Interviewer: Which surface of the target, a DUF2993 domain-containing protein, does this minibinder cover?

Target: MIRSAFCLLLLLNLLLPGHLSATTRKMITLTVPDSVLSQALDKSLPISVDTESSTLSGAITIVKISNLQIHDQGIACRIALQGNDMHLNTEIGGHVIKLKVGSLQLDLQCNAVLRFDPARQMLYVKPVISDLQASSTTAQGDIDALLLAFLNNREFPVKMKQMEPLIAETSGKTININMNIVGIRTQHGVLQFDILPQIQSTSHSTKKKQKGS

Starting binder: DEEESFDFLFLNNPERRKILKTIFRIWKRNGDEEAKEILKYIRKDAKKEIEKGGENSEYGKELLEILDYVDKEDE

Here is the predicted structure of the unmutated complex.
Amino acid sequence: MIRSAFCLLLLLNLLLPGHLSATTRKMITLTVPDSVLSQALDKSLPISVDTESSTLSGAITIVKISNLQIHDQGIACRIALQGNDMHLNTEIGGHVIKLKVGSLQLDLQCNAVLRFDPARQMLYVKPVISDLQASSTTAQGDIDALLLAFLNNREFPVKMKQMEPLIAETSGKTININMNIVGIRTQHGVLQFDILPQIQSTSHSTKKKQKGS
Amino acid sequence: DEEESFDFLFLNNPERRKILKTIFRIWKRNGDEEAKEILKYIRKDAKKEIEKGGENSEYGKELLEILDYVDKEDE
């Protein structure tokens, strides 16, 4: 009888961890001022853009970013772009059209509206373009209106670099702290990242030495 | 209503004539044999929509007018 009660108490203790579910956010907020973002982007120039859009493809390079300002509705800036081997894809009357546009230089003023999808870990950037000037080596007429129609108010997925995990080693274990982004927000003067750290442990070579003798 | 799927990506754009004109100029200049075949089908489909007289008839007329204009620019 006493031993049965002891086993029941042990089982009850094992069940209590359910109330210890993550009840509070254990998040890190990383705040990046627009001056710091501007400086980081400027030092990264030229930036190659990996286009995964079904409507726009080619080798796109950002060559200049200026007047960067972050506000509640997005990131305002002026961007100079170079495009090589550019193609625009569209449909007219149900027919797929693949336009070979060639080489372009673009200068645009926009407000980049951000949307982060934490389930997919994808950032989507929607440029709201207020001014666009295309300098074409081909002199292809009024290409500004065409480019605006393909770029303005369209979400583009952005490939983000993964944050390096924080690594600690102790007592023959490797502890990885992965920095999982769960939110990206713009506010006046700052870009904010909400980060949920995830802790994992990996044992070193323990399996190789299980044999006794 | 497969017959009512004829539309432009830019139907509500007030500059759609300029955009279409630019598209067809680029295609005429840089297009290959496949592009020429697609232009034939676009003309054919536009004429079909005009003959039907439905809501896409005006878009069909606009499209043919622009294609004819671009063709004449190089003569």

Designer: It covers a largely hydrophobic patch formed by strands and a neighboring helix. All structures and binding effects here are computed, not measured.

Interviewer: What do the binder replacements F8L and E15M do?

Designer: Computed binding goes down. F8 in helix 1 has no stable contact, and loop residue E15 only grazes target A145. The variant cannot be placed reliably, leaving the cause unclear.

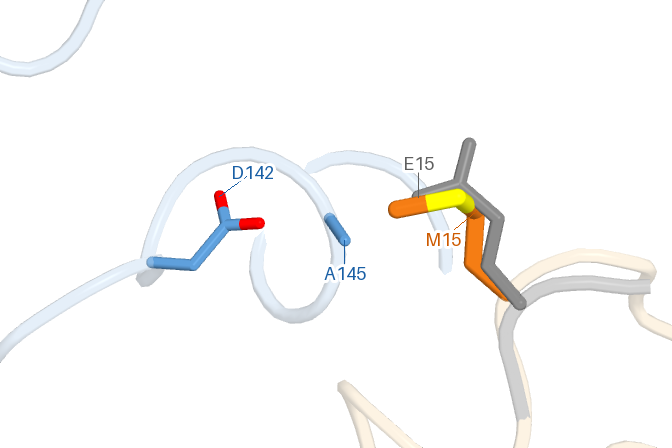
E15M overlaid on the earlier pose near target D142 and A145, with the old side chain gray, the new orange and target residues blue. Dashes in these pictures mark polar contacts in a single prediction; the text follows the consensus of the predictions, so the two can differ.

Interviewer: And E2H with A35N?

Designer: This design is predicted to bind more tightly and becomes the running best. Neither loop position 2 nor position 35 in helix 3 holds a target contact, so any effect is probably indirect. Binder I26 and N30 gain contacts with target A139 and K100, respectively.

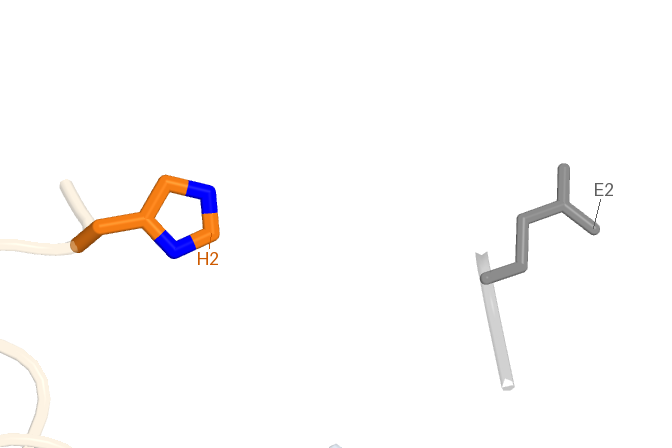
E2H, with the old binder overlaid on the new pose.

Interviewer: What about E15A and R25N?

Designer: The pair is predicted to be deleterious. A15 merely brushes target A145, while neutral N25 in helix 2 loses arginine's salt bridge to target D142, a plausible cost.

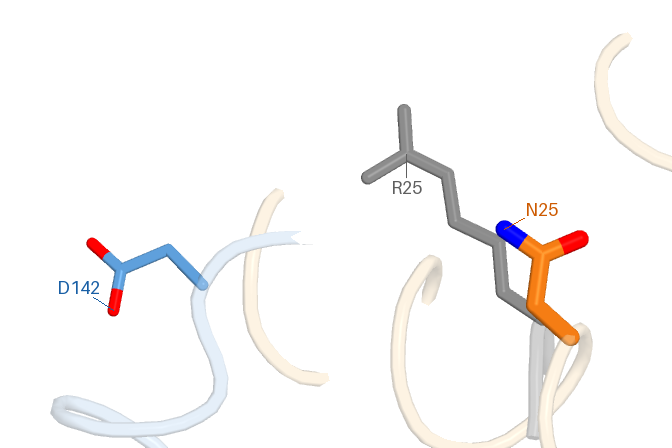
R25N beside target D142.

Interviewer: How do E3Y and I26L fare?

Designer: Computed binding goes up, and both are kept. Unlike E3, loop residue Y3 lies against target S54, N89, T90, V96 and K98, and binder E4 and F6 gain backbone hydrogen bonds with target E91. In helix 2, L26 retains target L99 but loses A139. The ring may anchor the binder's N-terminal segment along the strand, though neither replacement is tested alone.

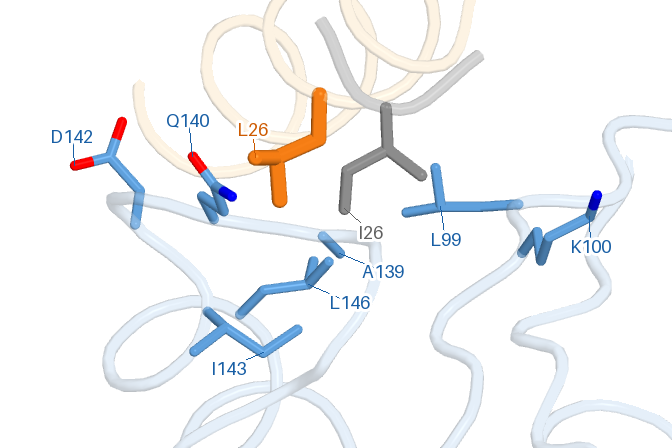
I26L among target L99, A139, D142 and L146.

Interviewer: What follows from N30Q and E34D?

Designer: They are predicted to be beneficial and join the running best. In helix 2, N30 only skims the target, whereas Q30 rests against target K100 and hydrogen-bonds to its backbone, perhaps through its longer reach. Position 34 in helix 3 stays out of contact.

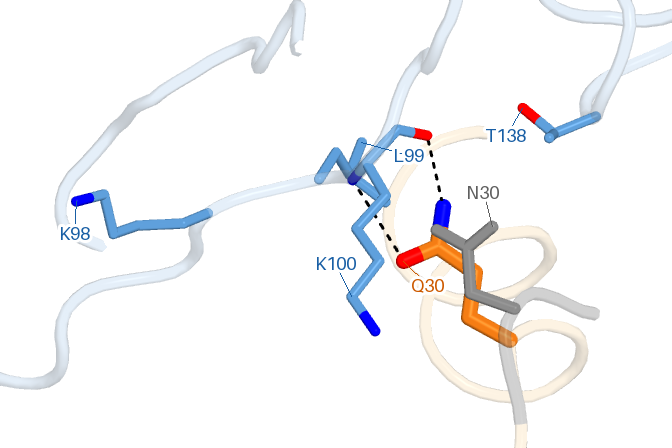
N30Q near target K98, L99, K100 and T138.

Interviewer: And F6L with F24I?

Designer: Computed binding drops sharply. Both phenylalanines, in helices 1 and 2, contact target I92. L6 moves to target F150 and loses the backbone bonds to T90 and E91, while I24 disengages. Smaller side chains probably leave target I92 poorly covered.

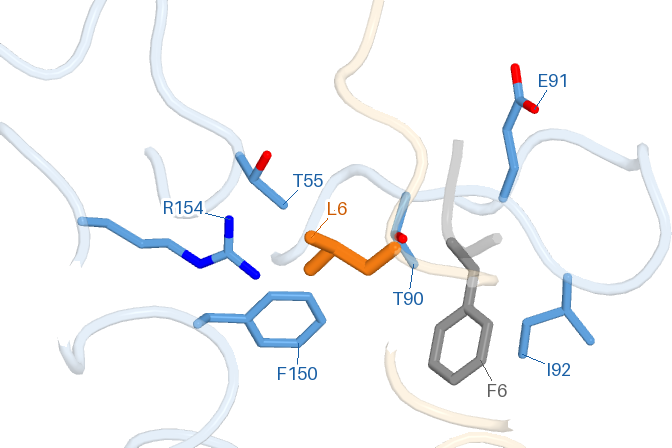
F6L near target T90, E91, I92 and F150.

Interviewer: The next step combines F10V and Y59W.

Designer: It is predicted to bind much more weakly. F10 in helix 1 sits against target A149 and F150, but valine scarcely reaches A149. In helix 4, W59 loses tyrosine's faint contact with target I92 and G93.

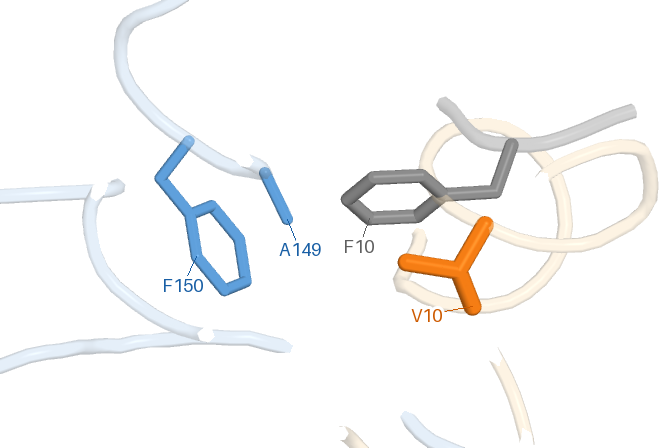
F10V beside target A149 and F150.

Interviewer: What if F10L accompanies Y59W?

Designer: Computed binding again falls far below the running best. Leucine reaches target A149 but not F150, suggesting that the aromatic ring matters. However, W59, still out of contact, could contribute to both losses.

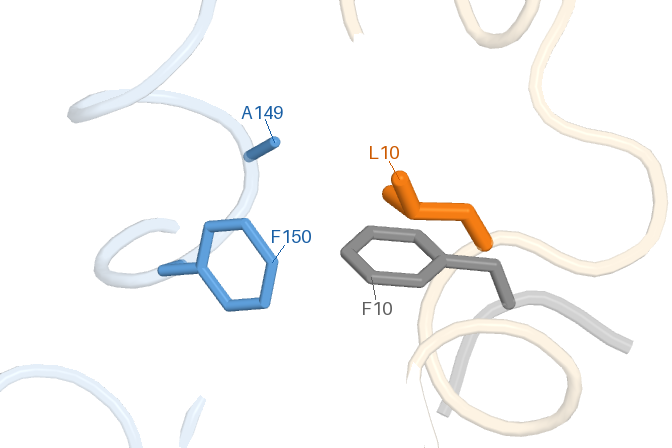
F10L beside target A149 and F150.

Interviewer: How about E4L and R29K?

Designer: They are predicted to be strongly deleterious. The pose shifts, and loop position 4 loses target T55 and its backbone bonds to T90 and E91. K29 in helix 2 keeps the positive charge but not the salt bridge to target D142, possibly because lysine lacks arginine's reach and broad charged group.

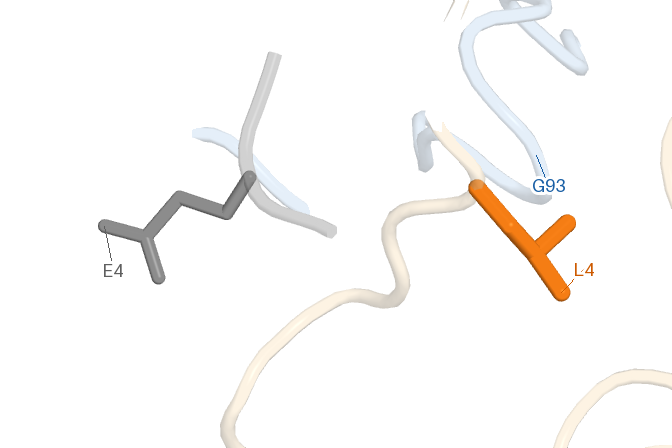
E4L near target G93, with the old binder overlaid on the new pose.

Interviewer: And Y3K with F10I?

Designer: Much weaker binding is predicted. Y3 contacts target N89, V96 and K98, and F10 contacts the target helix, but neither successor engages, and the pose shifts. Losing both rings probably removes two anchors.

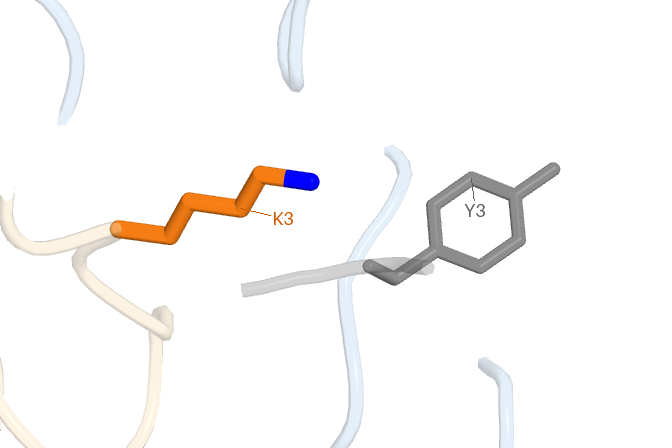
Y3K, with the old binder overlaid on the new pose.

Interviewer: What do L20M and Q30V do in helix 2?

Designer: Computed binding goes down. M20 preserves the contact with target I92. V30 meets target T138 instead of K100, and its side chain cannot form glutamine's hydrogen bond, which may explain the decline.

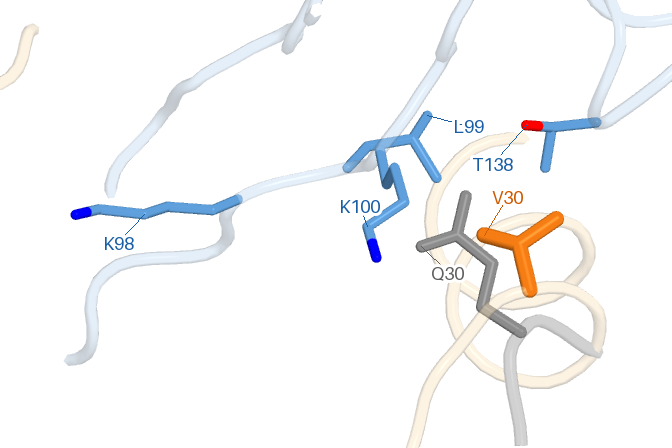
Q30V near target K100 and T138.

Interviewer: How do I23L and D45E compare with the running best?

Designer: The variant is predicted to bind far more weakly. I23 in helix 2 nestles among target I92, L99, L146 and F150, while leucine retains only L99 and L146. In helix 3, E45 loses aspartate's hydrogen bond to target H95. Both replacements conserve chemistry, so branching or length seems to matter.

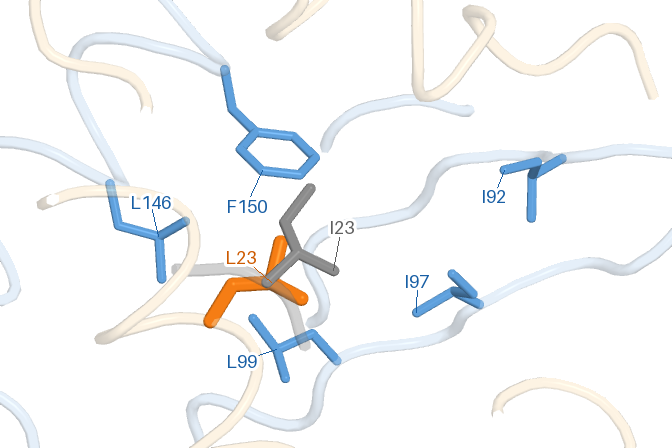
I23L among target I92, L99, L146 and F150.

Interviewer: And E4Y with F10Y?

Designer: This step is predicted to be deleterious. Y4 loses the backbone bonds to the target strand, and Y10 trades target A149 and F150 for a glancing contact with R154. The added hydroxyl may suit that nonpolar spot poorly.

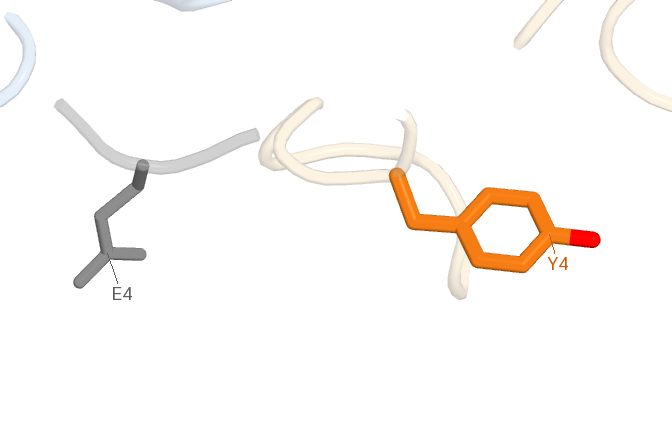
E4Y, with the old binder overlaid on the new pose.

Interviewer: What happens with L9Q and L63M?

Designer: Computed binding falls steeply. L9 in helix 1 leans on target T55 and R154, whereas polar Q9 holds neither. In helix 4, M63 keeps only a trace of leucine's contact with target I92. Lost nonpolar packing is a likely cause.

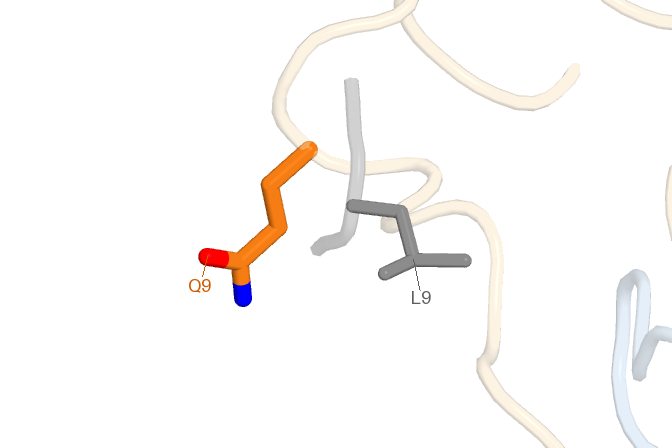
L9Q, with the old binder overlaid on the new pose.

Interviewer: And L9F with T22V?

Designer: They are predicted to be highly deleterious. F9 keeps target R154 but swaps T55 for A149 and F150, and V22 in helix 2 keeps target D142 but loses L146. Binder Y3 and E4 each lose a hydrogen bond, so the larger ring may disturb the N-terminal segment.

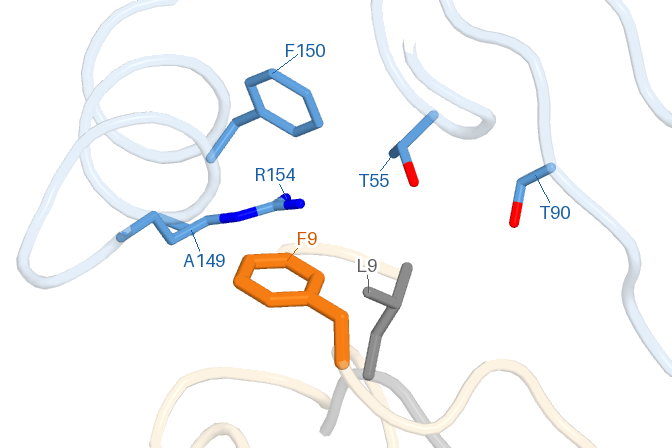
L9F near target T55, A149, F150 and R154.

Interviewer: What about F6Y and Y59F?

Designer: Computed binding goes down a long way. F59 still grazes target I92, but Y6 loses both that residue and the backbone bonds to the strand as the pose shifts. There may be no room for a hydroxyl at position 6.

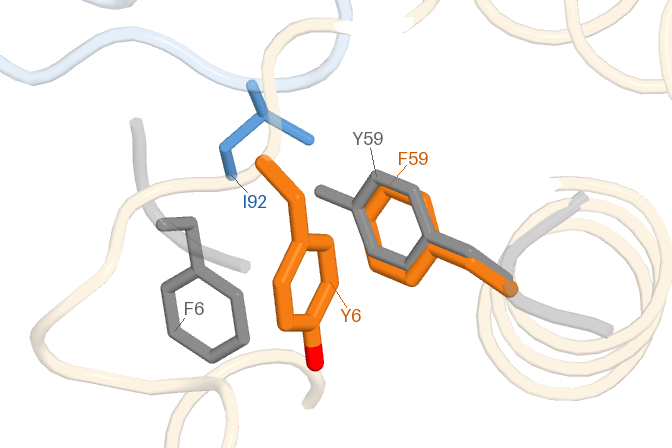
F6Y and Y59F near target I92, with the old binder overlaid on the new pose.

Interviewer: How does I38Y with L63M fare?

Designer: It is predicted to bind much more weakly. Position 38 in helix 3 only skims target H95 and V96 with either side chain, and M63 again loosens contact with target I92. Both steps containing L63M fare badly, though neither isolates it.

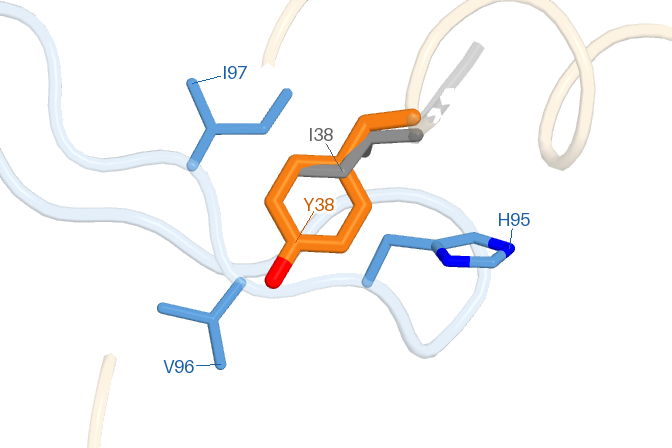
I38Y beside target H95, V96 and I97.

Interviewer: And Y3E with S5H?

Designer: A large drop in binding is predicted. E3 loses tyrosine's contacts, and loop position 5 drifts from target T90 and E91 toward G93 and G94. The pose shifts and binder E4 loses its backbone bonds, consistent with Y3 being an anchor.

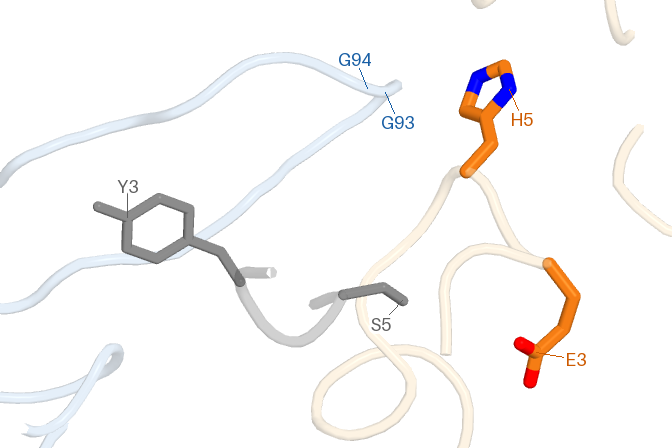
Y3E and S5H near target G93 and G94, with the old binder overlaid on the new pose.

Interviewer: Which design is best overall?

Designer: The one carrying E2H, E3Y, I26L, N30Q, E34D and A35N, which is predicted to bind far more tightly than the start.

Final binder: DHYESFDFLFLNNPERRKILKTIFRLWKRQGDEDNKEILKYIRKDAKKEIEKGGENSEYGKELLEILDYVDKEDE

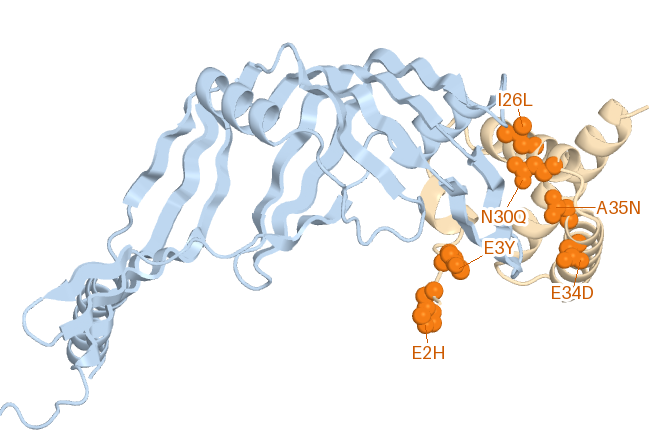
The final complex, with the target pale blue, the binder pale orange and side chains that differ from the start as orange spheres.

Interviewer: What does this target want from a binder?

Designer: The predictions favor an N-terminal segment whose backbone bonds to target T90 and E91, with tyrosine at binder position 3 and glutamate at 4. They favor closely fitted hydrophobic side chains: binder F6, F24 and L63 around target I92, L9 against target T55, F10 against target A149 and F150, and I23 between the strands and helix. Binder W27, never varied, covers target I97 to L99. The preferred polar partners are binder R29 for target D142, Q30 for the backbone of target K100, and D45 for target H95.

Because replacements come in pairs, individual preferences remain inferences. Still, the predictions argue against removing the ring at position 3, shrinking or hydroxylating the phenylalanines at 6 and 10, and assuming that a similar side chain will preserve a contact.